# Reading a minibinder's interface with PxpB

The binder covers a stretch of PxpB, a subunit of bacterial 5-oxoprolinase, where strands meet a series of loops. This surface offers aromatic rings and prolines to lean against, exposed backbone for hydrogen bonds, and scattered charges.

Target sequence: MYNEFKIISETSLLLYLAPPISMQNQRLCYALNEELKNKAHIKEVVVGMNSVYVLTSDLNYKELLDLQSELNELIKYIKPLELNGKLVEIAVDYGGDLGLDLKVIAKAKGMSMSEFAKLHAEPIYDVYFIGFQPGFAYLGGLDIRLHTPRLSTPRLKIPAGSVGIGGAQTGIYPYQSPGGWNIIGNTKTKLFDINSDEPSLLKAGDKLKFVINSIKERL

Starting sequence of the 93-residue minibinder: MDYRDKLDAVYADRLEEFLRSDAFYDEVGFDLDGYEANSTVDVEGKYLFIRYIDEDGDDMTLILNVAQLMIGAFQFGVYPVEERERKVAERPS

Folding the sequences together gives this model.
């Protein structure tokens, strides 16, 4: 199952690296993306968490098997690639109506809202990959003191730009959607524009710095 | 569903199973079964669109990366039963 490309359709292959999920595994996925993105018969390569998805041109069965064998040979020699992405600063309004969970979770952790916001904004985060929702970057670097379990019942309507924490992950909802993360603030920065030549502001390998614009203790 | 004609039939089944799975609900927060009568699913280019009317009567659109959904369908929802049980046990509460 792990560490080899599997044919998953007549036009696609999937690699899932053996757990645990790590930045070292992500860097192998990044290296595969760079190696494969211009390869004959490959239309698209997508990096997920610990994984690489490959969309092919129309191939007959033998050609698809030959491609699978070639990719699995490549894996044996691939070296991790550290991406040198851009640094994106994201201004955040913490607390208030658009950060409605901040007060409760800060209190439960024995912190003021200001202390929580400062700890959340302190790191330079790594963008691991873009998840199911386009523009939704999964970030590495959340301080362990801020880890907060997802809500037991997801909310039906999370505003665009909502900054949240779900388990060990922090991130930003790119548009209005359902969601189960605790919401600690909001940004006006547009993370996803389907009509843009570059629809997602953030990409795997980028870095993200939250910048405190305000901290609203009350509504 | 309209999007099925744009995908390999084997993948349309696996993707639909995933979109209705506990794994998808846990990750995204959308209950497709609960919106069966009030939603449509469509694929346009790299994206899957779920358009629905929420409980307030508002028009909503959930936009999802098709490729990430395919990864999720094989990672969380369509693996052999033993593997799916392991993935469920590893979810955050």
């Amino acid at each position: 199952m792990y560490n080899e490309f599997k044919i998953i359709s007549e036009t696609s292959l999937l690699l899932y690296l053996a757990p645990p999920i790590s930045m070292q595994n992500q860097r192998l996925c990044y290296a595969l993306n760079e190696e494969l993105k211009n390869k004959a018969h490959i239309k698209e390569v997508v990096v997920g968490m610990n994984s690489v998805y490959v969309l092919t041109s129309d191939l007959n069965y033998k050609e698809l098997l030959d491609l699978q064998s070639e990719l699995n040979e490549l894996i044996k020699y691939i070296k991790p690639l550290e991406l040198n992405g851009k640094l994106v600063e994201i201004a955040v309004d913490y607390g208030g109506d658009l950060g409605l969970d901040l007060k409760v979770i800060a209190k439960a952790k024995g912190m003021s809202m200001s202390e929580f916001a400062k700890l959340h904004a302190e790191p330079i985060y790594d963008v691991y990959f873009i998840g199911f929702q386009p523009g939704f970057a999964y970030l590495g670097g959340l301080d362990i003191r801020l880890h907060t379990p997802r809500l037991s019942t997801p909310r039906l309507k999370i505003p665009a730009g909502s900054v949240g924490i779900g388990g060990a992950q922090t991130g930003i909802y790119p548009y209005q959607s359902p969601g189960g993360w605790n919401i600690i603030g909001n940004t006006k920065t547009k993370l996803f524009d389907i009509n843009s030549d570059e629809p997602s502001l953030l990409k795997a390998g980028d870095k993200l710095k939250f910048v405190i614009n305000s901290i609203k203790e009350r509504l | 569903m309209d999007y099925r004609d744009k995908l390999d039939a084997v993948y349309a089944d696996r993707l639909e199973e995933f979109l209705r799975s506990d794994a998808f609900y846990d990750e995204v927060g959308f209950d497709l079964d609960g919106y069966e009568a009030n939603s449509t699913v469509d694929v346009e280019g790299k994206y899957l669109f779920i358009r629905y009317i929420d409980e307030d009567g508002d028009d909503m659109t959930l936009i999802l990366n098709v490729a990430q959904l395919m990864i999720g369908a094989f990672q969380f929802g369509v693996y052999p039963v033993e593997e799916r049980e392991r993935k469920v046990a590893e979810r955050p509460s």

In the starting design, binder Phe18, Val28, Leu64 and Leu69 gather around target Phe132, while binder Asn65 and Gln68 hydrogen-bond to nearby target backbone. The binder's fourth helix lies against the target's strands, and its aspartates pair with target Lys157.

All structures and outcomes here are computed rather than measured, so the predictions may be mistaken. Each trial is compared with the parent sequence, the best design up to that point.

## 1. What do Val28Ala and Phe30Trp do?

Val28Ala and Phe30Trp together give a predicted loss. Binder residue 28, in the third helix, still meets target Phe132, and loop residue 30 still meets target Pro178. However, binder Phe18 leaves target Phe132, and binder Asn65 loses its hydrogen bond to target Gly131. Shrinking one side chain while enlarging another may unsettle the fit around this target loop.

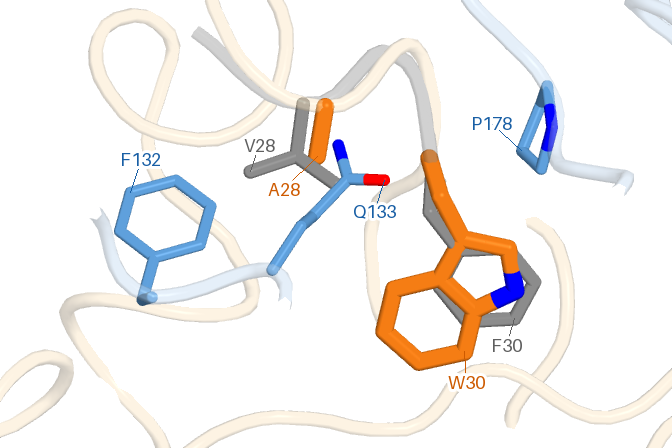
Val28Ala and Phe30Trp, with old side chains gray, new ones orange, and target Phe132, Gln133 and Pro178 blue. Dashes in these pictures mark polar contacts in a single prediction; only those that persist from model to model count as bonds in the text.

## 2. How do Leu64Met and Leu69Tyr fare?

Leu64Met with Leu69Tyr brings a large predicted loss, and the binder can no longer be placed reliably. In the parent sequence, both leucines rest against target Phe132, one from a strand and one from a helix. A flexible methionine and a bulky tyrosine may fit that ring poorly, though their effects cannot be separated.

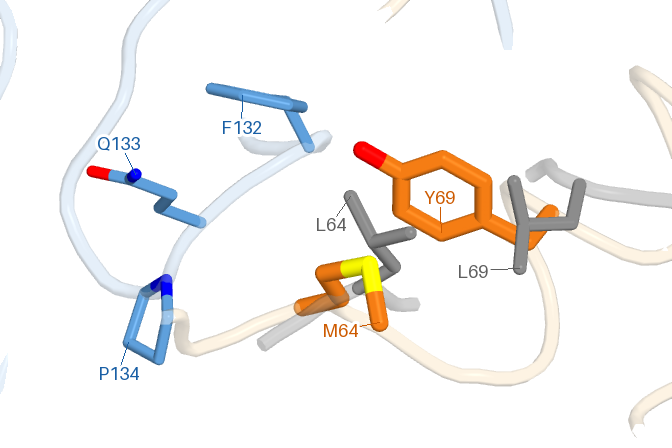
Leu64Met and Leu69Tyr beside target Phe132, Gln133 and Pro134.

## 3. What follows from Tyr11Ala?

Tyr11Ala yields a predicted gain and joins the parent sequence. The tyrosine, in the binder's second helix, has no lasting target contact, and alanine only grazes target Ser9. Nearby, though, binder Asp8 gains hydrogen bonds to target Ser9 and the backbone of Glu10. Removing the ring plausibly lets this segment settle closer.

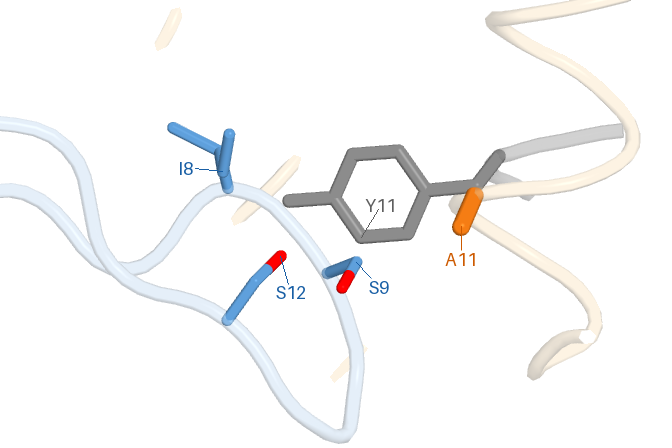
Tyr11Ala near target Ile8, Ser9 and Ser12.

## 4. What comes of Ala11Ser, Leu62Ile and Gly72Ala?

Combining Ala11Ser, Leu62Ile and Gly72Ala produces a predicted loss. Binder Ser11 hydrogen-bonds to target Ser9, and binder Ala72 leans on target Phe132. Meanwhile, the binder's strand residue 62 trades target Gln133 and Tyr175 for Pro178, which binder Phe30 no longer reaches. Isoleucine branches closer to the backbone than leucine, and the altered packing may outweigh the added contacts.

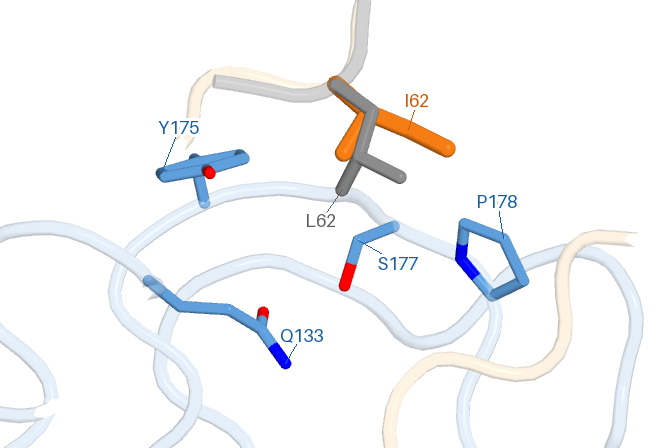
Leu62Ile among target Gln133, Tyr175, Ser177 and Pro178.

## 5. How does the binder take Asp54Ser, Gln68His and Met70Ile?

With Asp54Ser, Gln68His and Met70Ile, the predicted loss is large, leaving no trustworthy model of the complex. In the parent sequence, Asp54 forms a salt bridge with target Lys157, Gln68 hydrogen-bonds to the backbone of target Val47 and Ile130, and Met70 touches target Tyr53. Serine lacks the charge and histidine probably cannot reproduce glutamine's bonding geometry, but any of the substitutions could contribute.

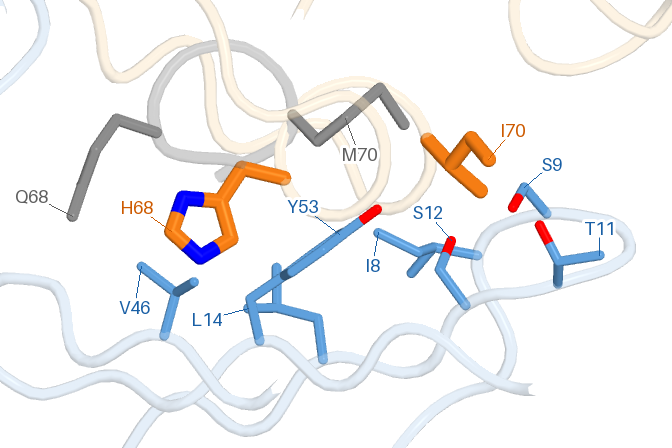
Gln68His and Met70Ile overlaid on the earlier pose, with target Ile8, Leu14, Val46 and Tyr53.

## 6. What changes with Arg14Ile and Pro92Leu?

Arg14Ile and Pro92Leu deliver a predicted gain, and both carry forward. Neither original residue holds a steady target contact. Leu92, in the binder's fifth helix, now lies against target Glu10 and Tyr61, while binder Ile14 brushes target Ile8. Leucine offers more hydrophobic reach than proline and generally suits helices better, a plausible contribution to the pair's result.

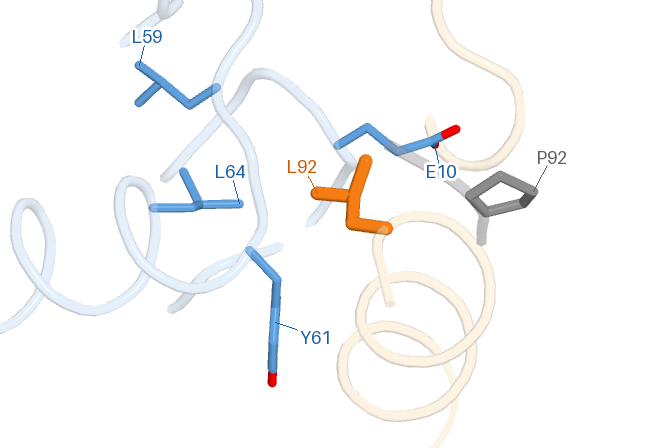
Pro92Leu near target Glu10, Leu59, Tyr61 and Leu64, with the old binder overlaid on the new pose.

## 7. What does the charge reversal Glu27Arg do?

Glu27Arg leaves the prediction essentially unchanged and is not kept. This third-helix position gives up its salt bridge with target Arg150 and its contact with target Phe132, and now places like charges together. Its backbone hydrogen bond to that arginine survives, and binder Phe74 regains target Ile8. The salt bridge therefore appears dispensable.

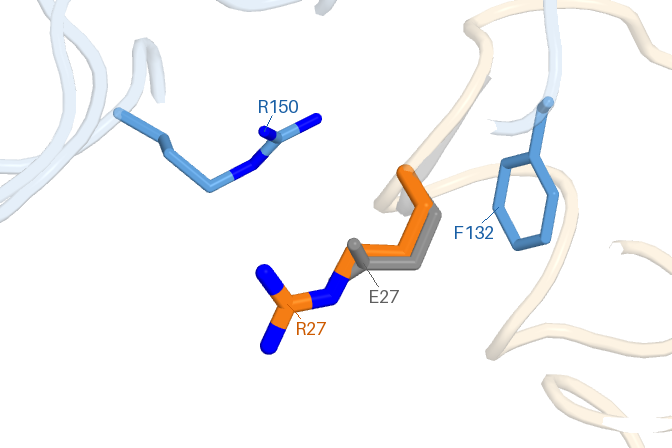
Glu27Arg beside target Phe132 and Arg150.

## 8. Where do Ala67Trp, Met70Ile and Val88Met lead?

Ala67Trp, Met70Ile and Val88Met lead to a predicted loss. In the binder's fourth helix, Trp67 adds contact with target Leu55 while Ile70 loses target Ile8. In the fifth, Met88 exchanges target Tyr61 for Ile8. Binder Lys46 also loses its salt bridge with target Glu44, suggesting that the added bulk shifts how the binder sits on the strands.

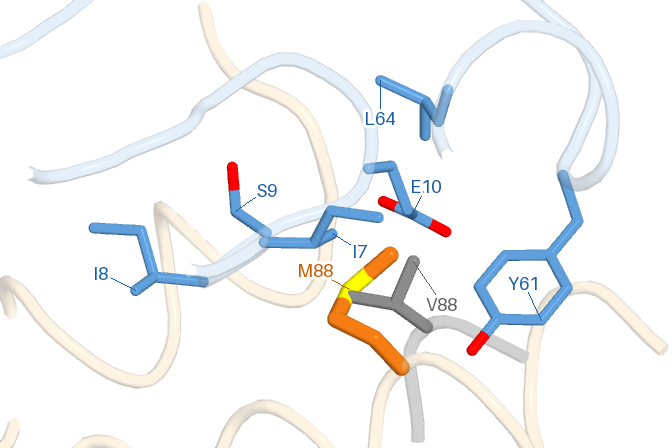
Val88Met with target Ile7, Ile8, Ser9, Glu10 and Tyr61.

## 9. What happens with Asp8Lys, Ile14Asn and Glu27Asp?

Asp8Lys, Ile14Asn and Glu27Asp add up to a large predicted loss. The parent sequence's loop residue Asp8 hydrogen-bonds to target Ser9, Thr11 and the local backbone, whereas lysine finds no stable partner. Binder Asn14 loses a light touch on target Ile8, and binder Asp27 no longer engages target Arg150.

Since trial 7 tolerates losing that salt bridge, Asp8Lys is a reasonable suspect, although it is not tested alone. A lysine side chain cannot accept hydrogen bonds as aspartate does.

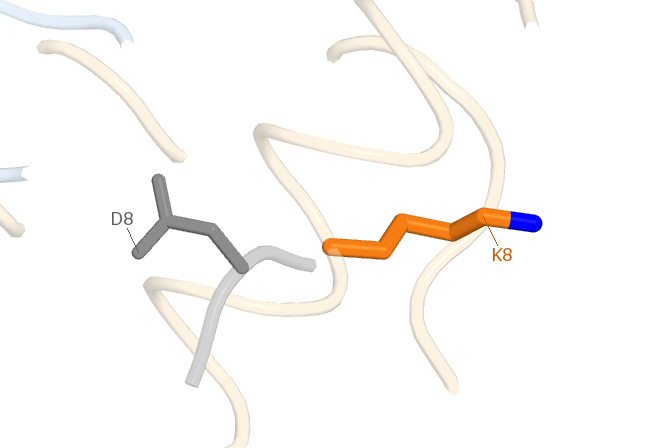
Asp8Lys with the old binder overlaid on the new pose and no target residue close enough to draw.

## 10. What is the effect of Ala11Val and Met70Leu?

For Ala11Val with Met70Leu, the result is a predicted loss. Binder Val11 only skims target Ser9 and Ser12, and binder Leu70 keeps target Tyr53 but loses Ile8. Binder Val10 also drops its backbone hydrogen bond to target Glu10. Branched valine may suit this helical site less well than alanine, though the two substitutions share the outcome.

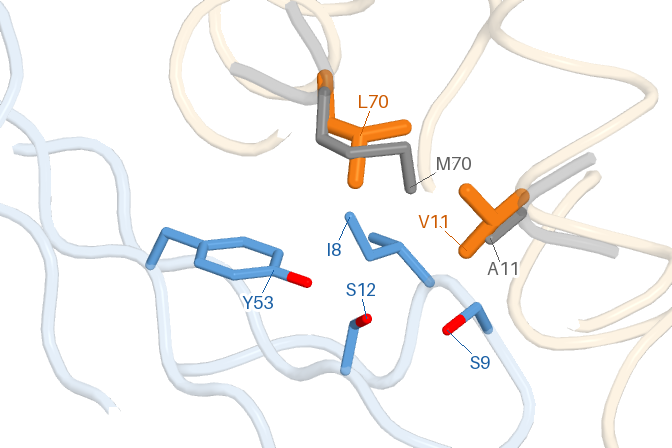
Met70Leu and Ala11Val near target Ile8, Ser9, Ser12 and Tyr53.

## 11. How do Tyr25Arg, Arg84Ala and Leu92Met play out?

Tyr25Arg, Arg84Ala and Leu92Met bring a predicted gain, and all enter the parent sequence. Binder residue 25 loses contact with target Pro154, while Ala84 in the fifth helix keeps target Ile8. Binder Met92 retains target Glu10 and Tyr61 and extends to Asn60 and Leu64, and binder Ser93 now meets that tyrosine too. Broader packing at the binder's end may help, but no single substitution can take the credit.

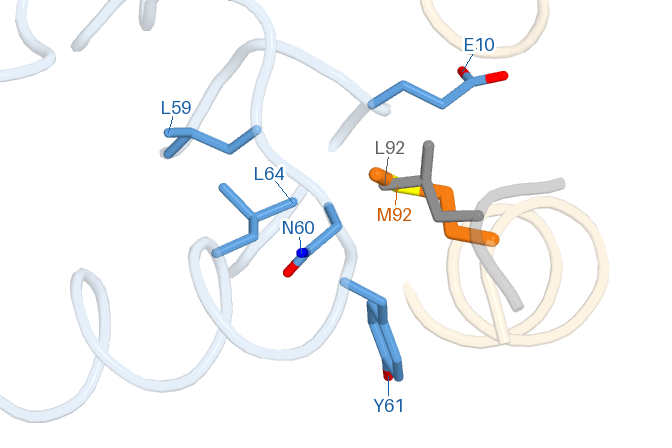
Leu92Met among target Glu10, Leu59, Asn60, Tyr61 and Leu64.

## 12. What results from Thr61Ala, Ala67Ile and Met70Leu?

Thr61Ala, Ala67Ile and Met70Leu cause a large predicted loss, with the binder's placement left uncertain. In the parent sequence, strand residue Thr61 lightly contacts target Tyr175 and Gln176, Ala67 sits against target Val46 and Tyr53, and Met70 shares that tyrosine. Crowding at binder position 67 would fit both this result and trial 8, but there are no reliable new contacts to confirm it.

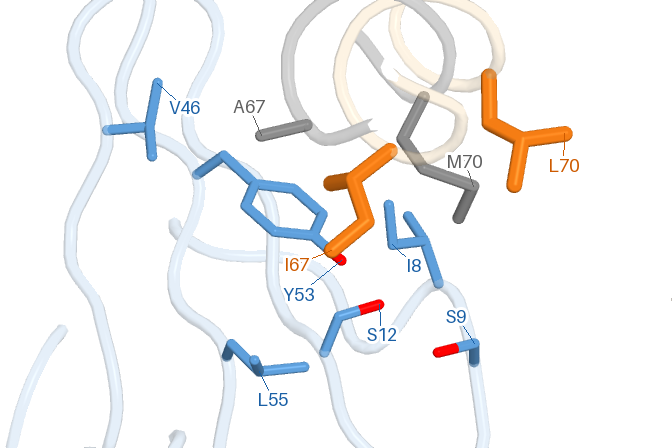
Met70Leu and Ala67Ile overlaid on the earlier pose, with target Ile8, Val46, Tyr53 and Leu55.

## 13. How does Met92Trp compare?

Met92Trp is predicted to make little difference, so methionine stays. Tryptophan keeps target Glu10, Asn60 and Tyr61 but misses Leu64. Binder Arg91 comes to rest on target Glu10, while binder Ser93 leaves target Tyr61. The site seems roomy enough for a large ring without rewarding it.

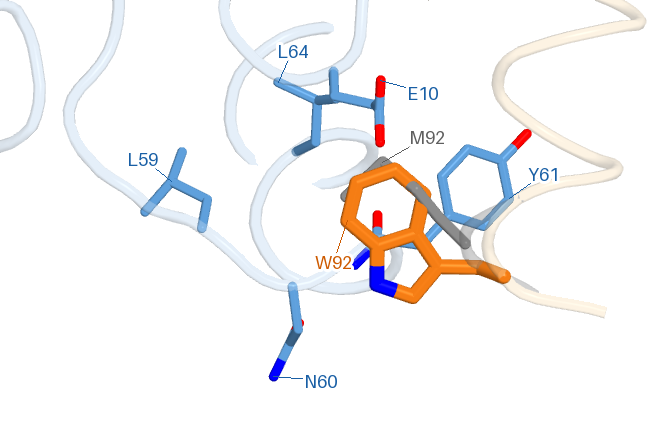
Met92Trp beside target Glu10, Leu59, Asn60, Tyr61 and Leu64.

## 14. What do Asp26Glu, Met70Leu and Met92Leu amount to?

Asp26Glu, Met70Leu and Met92Leu amount to roughly a predicted tie and are not carried forward. Binder residue 26 bonds to target Arg150 through its backbone, which glutamate preserves. Binder Leu70 still meets target Tyr53, and binder Leu92 gives up target Asn60 and Leu64. Unless effects cancel, Met70Leu is tolerable here, and methionine's extra reach at position 92 probably does not explain trial 11 alone.

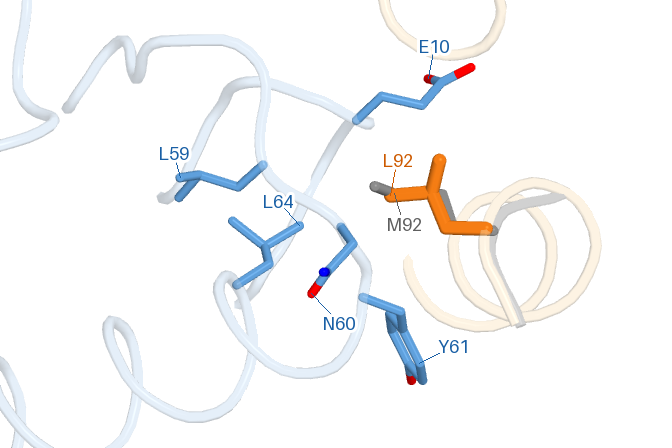
Met92Leu with target Glu10, Leu59, Asn60, Tyr61 and Leu64.

## 15. How does the design respond to Asp54Glu, Gln68Ser and Val81Arg?

Asp54Glu, Gln68Ser and Val81Arg give a large predicted loss, and no dependable binding arrangement emerges. In the parent sequence, Asp54 pairs with target Lys157, Gln68 bridges the backbone of target Val47 and Ile130, and Val81 touches target Tyr2 and Lys6. Glutamate keeps the charge, but serine is probably too short for the bridge, and arginine may repel target Lys6. As in trial 5, binder positions 54 and 68 change together, so their roles remain entangled.

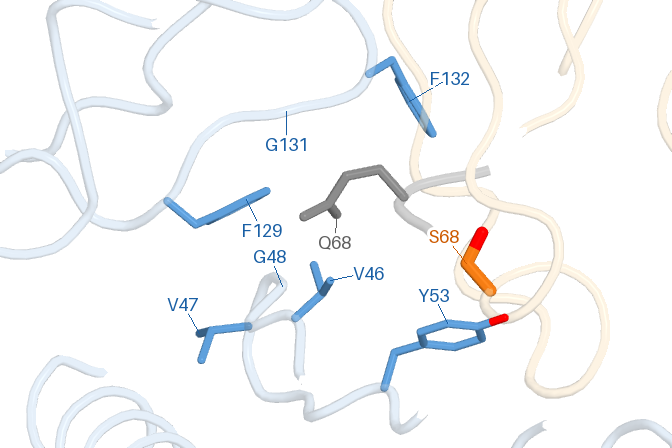
Gln68Ser overlaid on the earlier pose, with target Val47, Tyr53, Phe129, Gly131 and Phe132.

## What does PxpB want from a binder?

The best design overall comes from trial 11 and represents a large predicted gain over the start. It carries Tyr11Ala, Arg14Ile, Tyr25Arg, Arg84Ala and Pro92Met.

Final sequence: MDYRDKLDAVAADILEEFLRSDAFRDEVGFDLDGYEANSTVDVEGKYLFIRYIDEDGDDMTLILNVAQLMIGAFQFGVYPVEEAERKVAERMS

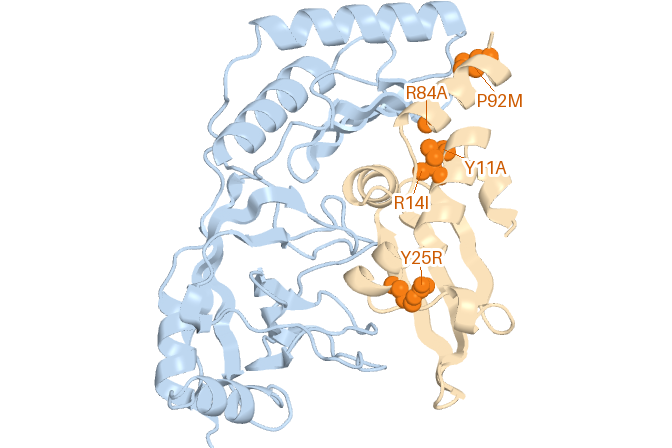
The final complex, with the target pale blue, the binder pale orange and side chains that differ from the start as orange spheres.

The predictions favor a hydrophobic cradle for target Phe132, built from binder Phe18, Val28, Leu64 and Leu69. Alongside it, they favor the binder amides Asn65 and Gln68 for bonding to target backbone, and aspartates at binder positions 54, 56 and 58 facing target Lys157. These preferences rest on modelled contacts and combined substitutions.

Near target Ser9 and Glu10, the favored binder has a hydrogen-bond acceptor, aspartate, at position 8 and a small alanine at 11, the only substitution to give a predicted gain alone. Against target Tyr61, it has a sizeable hydrophobic residue at 92, where leucine, methionine and tryptophan all appear acceptable. The charge at binder position 27 seems to matter little.

The predictions argue against enlarging binder Ala67, replacing binder Asp8 or Gln68, or reshaping the cradle. Variants that add a contact while disturbing established ones can still end in a predicted loss.